Redesigning a nanobody against a Notoacmeibacter metal-binding protein

The target was a metal-binding protein from Notoacmeibacter, or possibly one domain of it. The site combined a helical surface with an adjoining loop, both carrying aromatic and charged side chains.

Target sequence: MSNDPSINADREGTLLLCRLCWEESGAVVDRWKKRAAKSGIQVQMVDCMAACDHGPSGALAAPGAWTYLLGHLKEADGDALFWGATALARSKDGLLPWDYRPARYRKIIRGRIPPIAAGQ

Starting nanobody: QVQLQESGGGLVQPGGSLRLSCAASGSISSNTDMGWYRQVPGKERELVATIWSDGGTFFADSARGRFTISRGNAKNTVYLQMNNLKPEDTAVYYCWSYDRDRGRSATWGQGTQVTVSS

Folding the sequences together gives this model.
């Protein structure tokens, strides 16, 4: 049976991390990947997202949701990032909730990009 | 407009347990998220736990394995069960709720003090 407990989730949150920014932080990345496996969150290493001047950079994404470009990330941001990936995936309007998100997001959000309109 | 009242805080020894309650006045929609932040004076509020309207939960790494979050029968009360408490858990704990249908802003309680000390 290929079905799993997450079959009611329409979207899966993804934490994208700049491969270059995080190349010397393997222990942090490994820890976050282990946490993601337990949380239903994907962690993907991606090529440069043109945000290295505000590094370490990353992004939060989910199908049909706004994509959030992140910078100035730190090891201590794990809770904020995993909360954000989970919240984005559960969001009906495709946005991170602004009023009860961790305050850290004021310093790490570099921008947000709307999903491509599909007409439906 | 919903109002939130926390209770259950107090002084406890390390290794002890507390159960925080957050009661909403009035009706909570089925599309409401609730949760807990905590704050130590001089620091920013720190995420502790969230329970989303679909029943999913999130815990800060420091809380995982020690804390659980649940909602009461009528879904207008949220509970935070805190076990194996440590001095680092000392803070004012704030309950919040967010009605996804209204979408404007979260409602916050006034907080309850938790002190973990010998």
């Amino acid at each position: 049976m290929s079905n799993d407990p997450s079959i009611n989730a329409d979207r899966e949150g993804t934490l994208l991390l700049c491969r270059l920014c995080w190349e010397e932080s393997g222990a942090v990345v490994d820890r976050w990947k282990k946490r993601a496996a337990k949380s239903g969150i994907q962690v993907q290493m991606v090529d440069c997202m043109a945000a290295c001047d505000h590094g370490p950079s990353g992004a939060l994404a989910a199908p049909g949701a706004w994509t959030y470009l992140l910078g100035h990330l730190k090891e201590a941001d794990g809770d904020a990032l995993f909360w954000g990936a989970t919240a984005l995936a559960r969001s009906k309007d495709g946005l991170l909730p602004w009023d009860y998100r961790p305050a850290r997001y004021r310093k790490i959000i570099r921008g947000r990009i709307p999903p491509i309109a599909a007409g439906q | 407009q919903v109002q939130l009242q926390e209770s259950g805080g107090g002084l406890v020894q390390p290794g002890g347990s507390l159960r925080l309650s957050c009661a909403a006045s009035g009706s909570i929609s089925s599309n409401t998220d609730m949760g807990w932040y905590r704050q130590v004076p001089g620091k920013e509020r720190e995420l502790v736990a969230t329970i989303w309207s679909d029943g999913g939960t999130f815990f800060a790494d420091s809380a995982r394995g020690r804390f659980t979050i649940s909602r009461g029968n009528a879904k207008n009360t949220v509970y935070l069960q805190m076990n194996n408490l440590k001095p680092e858990d000392t803070a004012v704990y704030y309950c919040w709720s967010y009605d996804r249908d209204r979408g404007r802003s979260a409602t916050w309680g006034q907080g309850t003090q938790v002190t973990v000390s010998s």

None of these binders was made or assayed, so all structures and binding effects are predictions. Residues are numbered sequentially along each chain, not by an antibody scheme.

In the starting model, binder Leu47, Trp52 and Phe58 gathered around the target's helical Trp83, and binder Asp54 formed a salt bridge with target Arg90. In the loop, target Tyr100 lay against binder Tyr37, Trp96, Tyr98 and Trp108 and hydrogen-bonded to binder Asp33. Each variant was compared with the parent sequence, the best design up to that point.

Asp54→Trp + Arg104→His ranked far worse. The CDR2 tryptophan lay against target Arg90 but could not replace the salt bridge, CDR3 position 104 lost a faint contact with target Trp98, and the nanobody shifted on the site. The missing charge pair was a plausible cause.

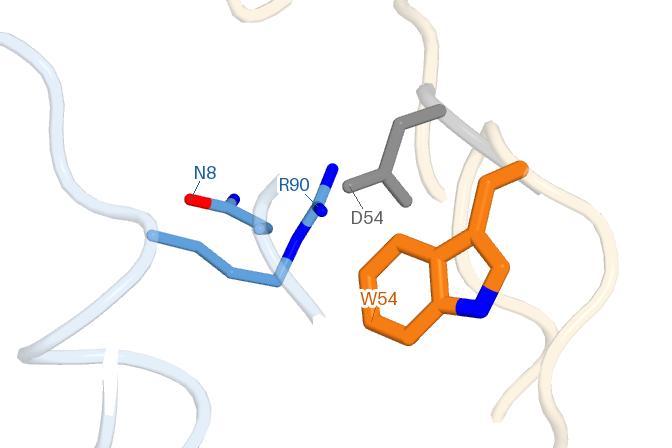
Asp54→Trp near target Asn8 and Arg90, with the old side chain gray, the new one orange and target residues blue. In every panel, a dashed line is a polar contact in that particular model; a bond that most other predictions lack is treated as absent in the text.

Trp52→Gln + Ser105→Thr was predicted to impair binding severely. Trp52 had covered target Trp83, Thr86, Ala87 and Arg90, and Ser105 had touched target Asp99. The variant could not be placed reliably, perhaps because glutamine offered the helix too little nonpolar surface.

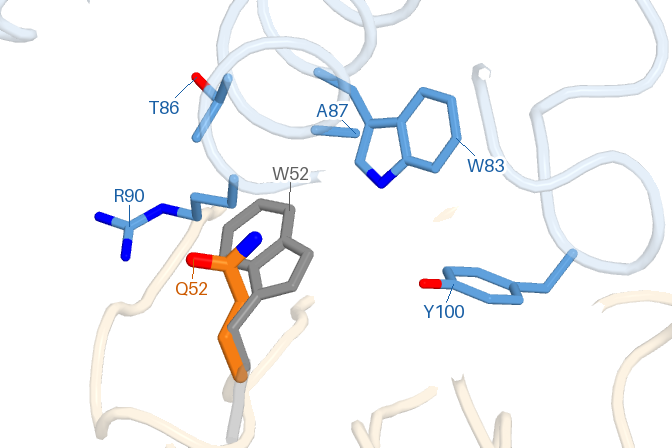
Trp52→Gln overlaid on the parent's pose, with target Trp83, Thr86, Ala87 and Arg90.

Phe58→Met + Phe59→Tyr ranked worse. Methionine stayed on target Phe82 and Trp83 but traded target Asp79 for Thr86, while position 59 remained peripheral. A flexible chain may have matched this aromatic patch less well than a flat ring.

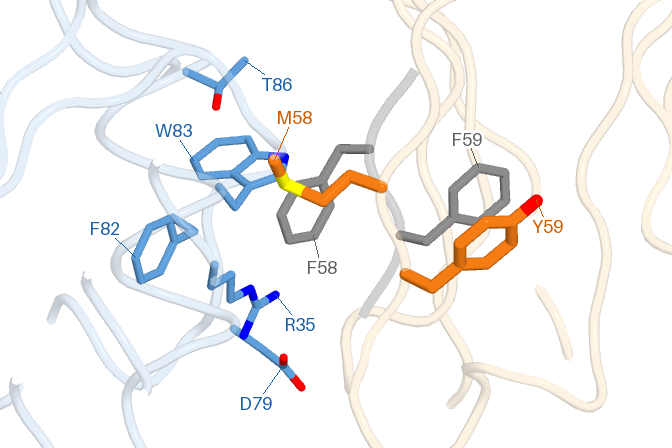
Phe58→Met + Phe59→Tyr with target Arg35, Asp79, Phe82, Trp83 and Thr86.

With Thr50→Ser + Phe58→Tyr, the ranking fell sharply. Thr50 had only grazed target Trp83, whereas Phe58 had sat against it. No reliable binding mode emerged to show why such conservative changes cost so much.

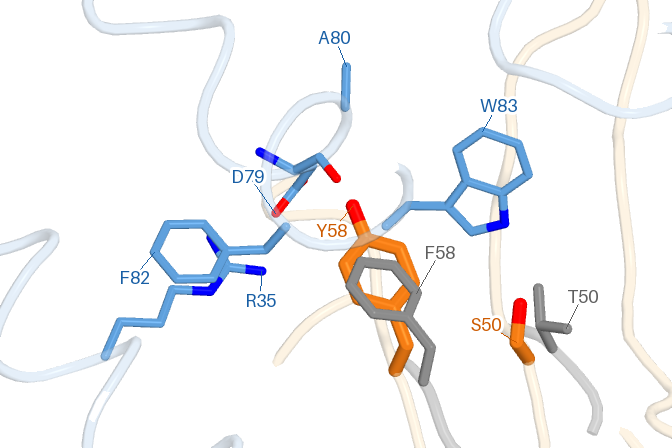
Thr50→Ser + Phe58→Tyr with target Asp79, Phe82 and Trp83.

Asp54→Ala + Tyr98→Leu ranked far worse. Leucine still reached target Tyr100, and binder Arg104 gained a salt bridge to target Asp93, but alanine scarcely met target Arg90. This again suggested a need for the acid at 54, although the lost ring at 98 may have contributed.

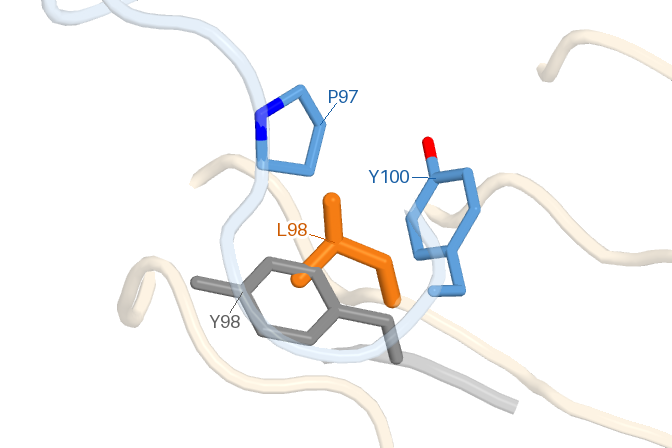
Tyr98→Leu with target Pro97 and Tyr100.

Thr50→Ile + Phe59→Val was predicted to impair binding. Isoleucine added contacts with target Trp83 and Tyr100, while valine made no lasting contact. Binder Asp61 paired with target Arg35 but also approached the like-charged target Asp79, which may have offset the gains.

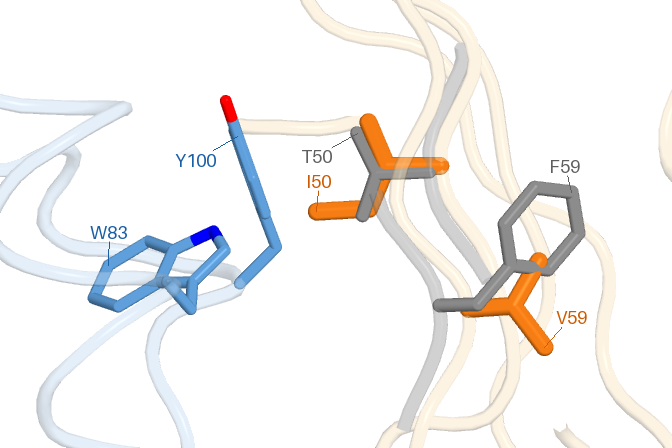
Thr50→Ile + Phe59→Val with target Trp83 and Tyr100.

Trp96→Met + Tyr98→Met left the ranking essentially unchanged and was not kept. Both methionines rested on target Tyr100, as the rings had, although binder Tyr37 lost contacts with target Arg101 and Pro102. Target Tyr100 apparently accepted nonpolar partners that were not aromatic.

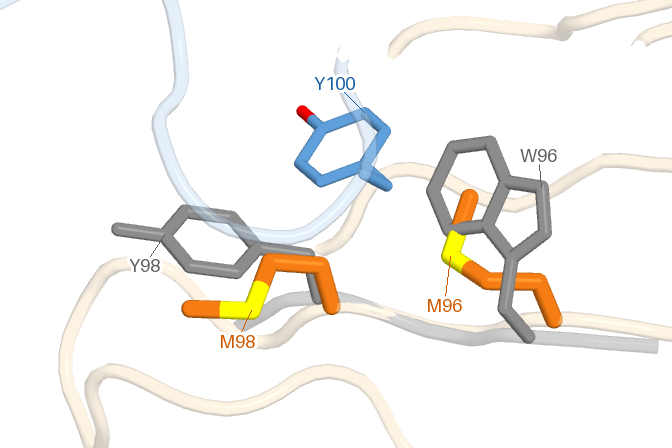
Trp96→Met + Tyr98→Met with target Tyr100.

Asn31→Asp + Thr57→Arg ranked better and became the parent sequence. In CDR1, the aspartate turned a glancing contact with target Lys92 into a salt bridge, and binder Asp61 formed another with target Arg35. Position 57 had no steady contact before or after, making Asp31 the likelier contributor, though it was not tested alone.

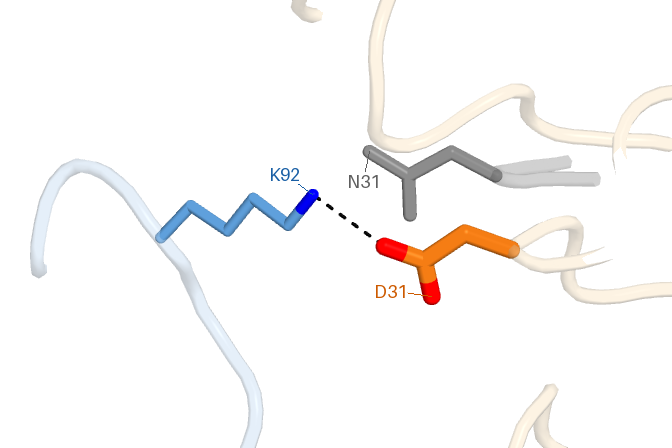
Asn31→Asp with target Lys92.

Trp52→Glu + Tyr98→Arg was predicted to impair binding greatly. Charged side chains replaced the rings that had met the target helix and target Tyr100, and the model found no dependable placement. Burying those charges would probably have been costly.

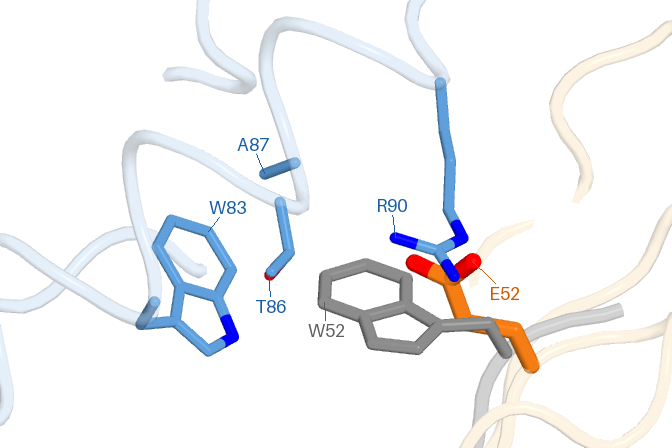
Trp52→Glu overlaid on the parent's pose, with target Trp83, Thr86, Ala87 and Arg90.

Gly56→Pro + Phe58→Leu ranked far worse. Proline made fuller contact with target Arg90, but leucine lost target Asp79, and binder Thr50 lost a hydrogen bond to target Trp83. Either a constrained CDR2 backbone or the missing ring could have been responsible.

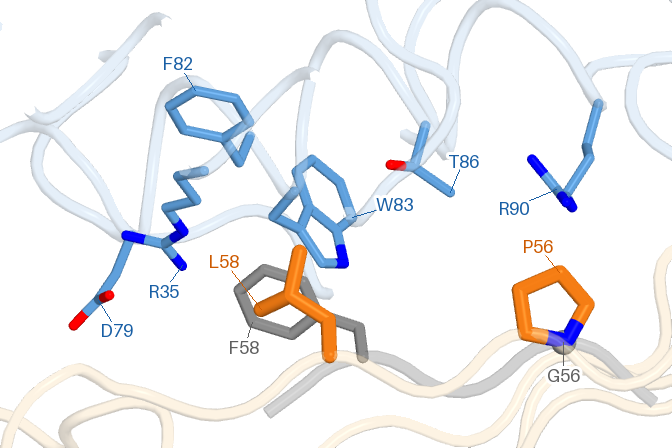
Gly56→Pro + Phe58→Leu with target Asp79, Phe82, Trp83 and Arg90.

For Arg100→Thr + Arg104→Phe, predicted binding was much poorer, and no convincing complex formed. Binder Arg100 had hydrogen-bonded to the backbone of target Arg90 and lain along target Lys92, while Arg104 had no steady partner in the parent. Losing the Arg100 contacts was therefore the more obvious suspect.

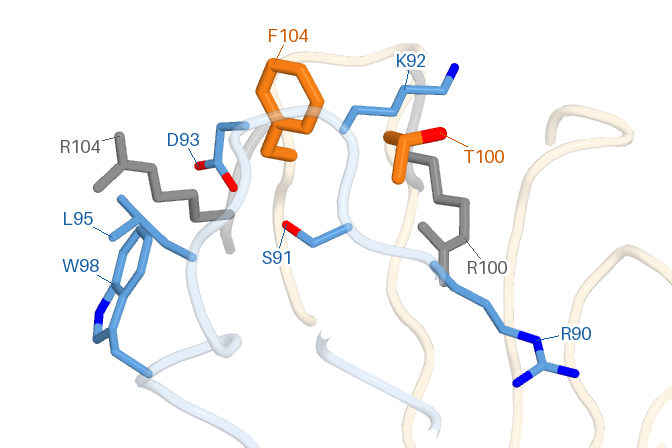
Arg100→Thr + Arg104→Phe overlaid on the parent's pose, with target Arg90, Lys92, Asp93 and Trp98.

Trp52→Phe + Tyr98→His was predicted to improve binding, and both changes were carried forward. Phenylalanine gave up target Trp83 but kept Thr86, Ala87 and Arg90, so a smaller nonpolar ring seemed sufficient. Histidine stayed on target Tyr100, to which binder Asp33 regained a hydrogen bond that the parent had lost.

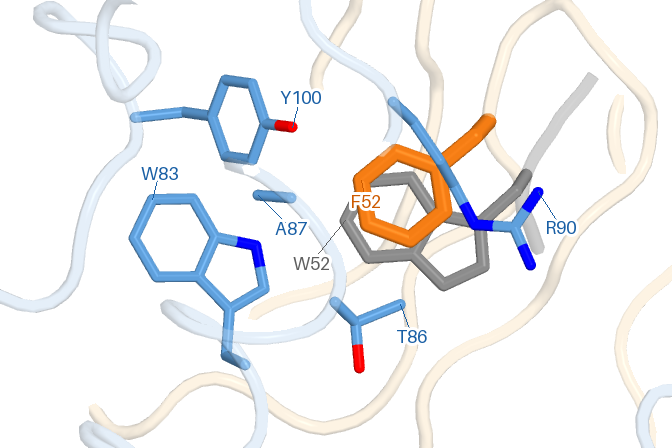
Trp52→Phe with target Trp83, Thr86, Ala87 and Arg90.

Asp31→Ser + Phe52→Tyr ranked far worse. Serine gave up the salt bridge to target Lys92, tyrosine lost target Ala87, and binder Asp33 let go of target Tyr100. The missing charge and a hydroxyl poorly suited to the helix surface may both have mattered.

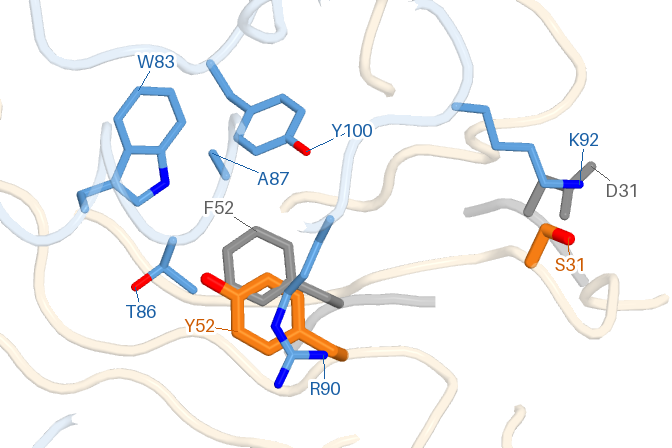
Asp31→Ser + Phe52→Tyr with target Thr86, Ala87, Arg90 and Lys92.

Thr50→Glu + Trp96→Val lowered the ranking. Glutamate hydrogen-bonded to target Trp83 and Tyr100, and valine still touched that tyrosine, but binder Asp33 lost its hold on it. The new bonds perhaps failed to repay the burial of a carboxylate and the loss of a large ring.

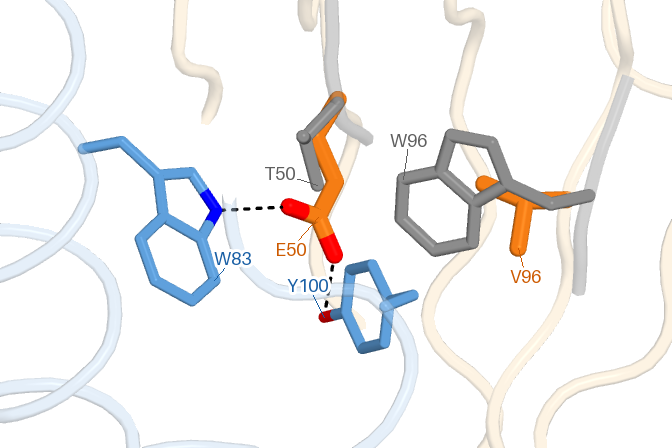
Thr50→Glu + Trp96→Val with target Trp83 and Tyr100.

Phe58→Tyr + Ala106→Glu was predicted to impair binding. Tyrosine kept target Phe82 and Trp83 and hydrogen-bonded to the backbone of target Asp79. Position 106, however, lost its backbone hydrogen bond to target Asp99 and put a negative charge beside it, a likely source of repulsion.

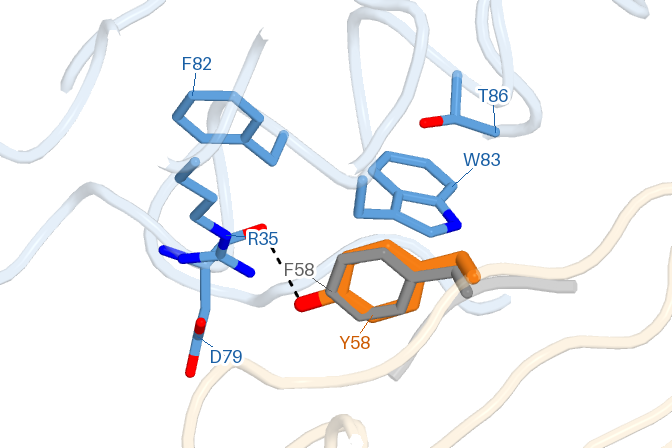
Phe58→Tyr with target Asp79, Phe82 and Trp83.

Arg57→Lys + Arg100→Asp ranked about level, so the parent sequence stood. Lysine had no stable contact. Binder position 100 exchanged its contact with target Ser91 for a hydrogen bond to the backbone of target Lys92, a gain possibly cancelled by repulsion from target Asp93.

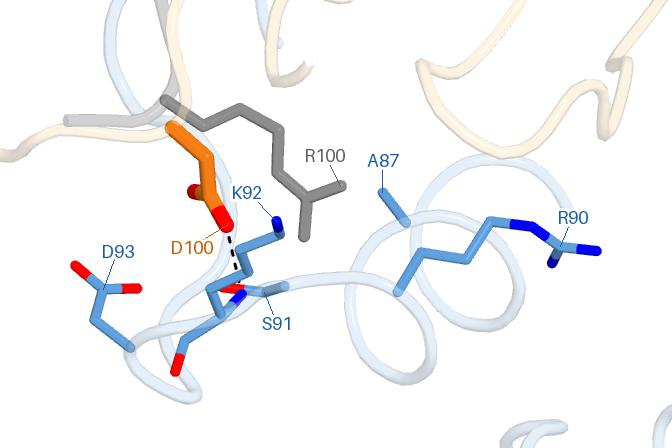
Arg100→Asp with target Ser91, Lys92 and Asp93.

His98→Tyr + Ala106→Val ranked better and was kept. The restored tyrosine spread across target Pro97, Asp99 and Tyr100 and hydrogen-bonded to the backbone of target Trp98. Valine preserved the backbone bond to target Asp99 and also reached target Tyr100, which binder Tyr37 and Trp108 no longer packed against. Binder Arg104 paired with target Asp93. Tyr98 engaged more of the loop than it had originally, suggesting that its value depended on its neighbors.

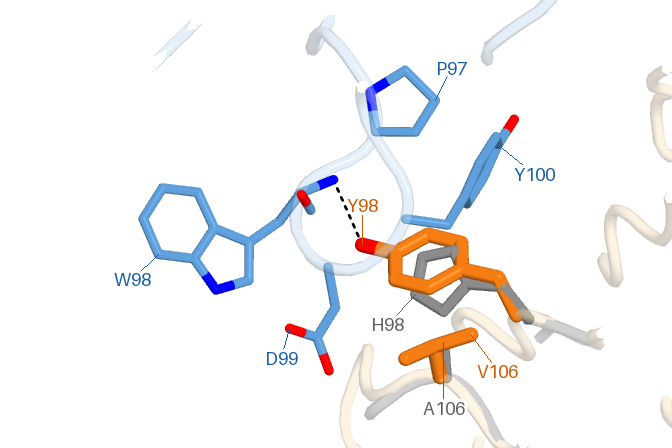
His98→Tyr + Ala106→Val with target Pro97, Trp98, Asp99 and Tyr100.

That variant was the best overall. It carried Asn31→Asp + Trp52→Phe + Thr57→Arg + Ala106→Val, ranked far better than the starting nanobody and had a confidently predicted interface.

Final nanobody: QVQLQESGGGLVQPGGSLRLSCAASGSISSDTDMGWYRQVPGKERELVATIFSDGGRFFADSARGRFTISRGNAKNTVYLQMNNLKPEDTAVYYCWSYDRDRGRSVTWGQGTQVTVSS

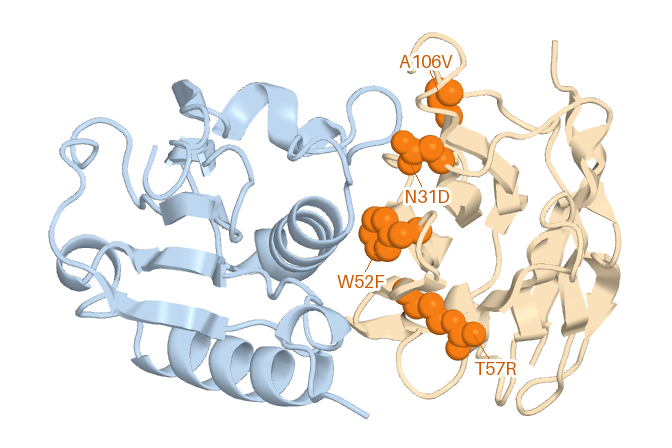
The final complex, with the target pale blue, the binder pale orange and side chains that differ from the start as orange spheres.

Because the changes came in pairs, preferences at single positions remain inferences. Against the target helix, the predictions favored nonpolar rings at binder positions 52 and 58, with phenylalanine at both in the best design. They also favored binder Asp31 and Asp54 opposite target Lys92 and Arg90. Around target Tyr100 they favored largely nonpolar packing from binder Trp96, Tyr98 and Val106, supported by hydrogen bonds from Asp33 and Tyr37, though methionines at 96 and 98 were tolerated. They argued against removing the acid at 31 or 54, replacing Phe58, putting glutamine, glutamate or tyrosine at 52, or setting an acid at 106 beside target Asp99.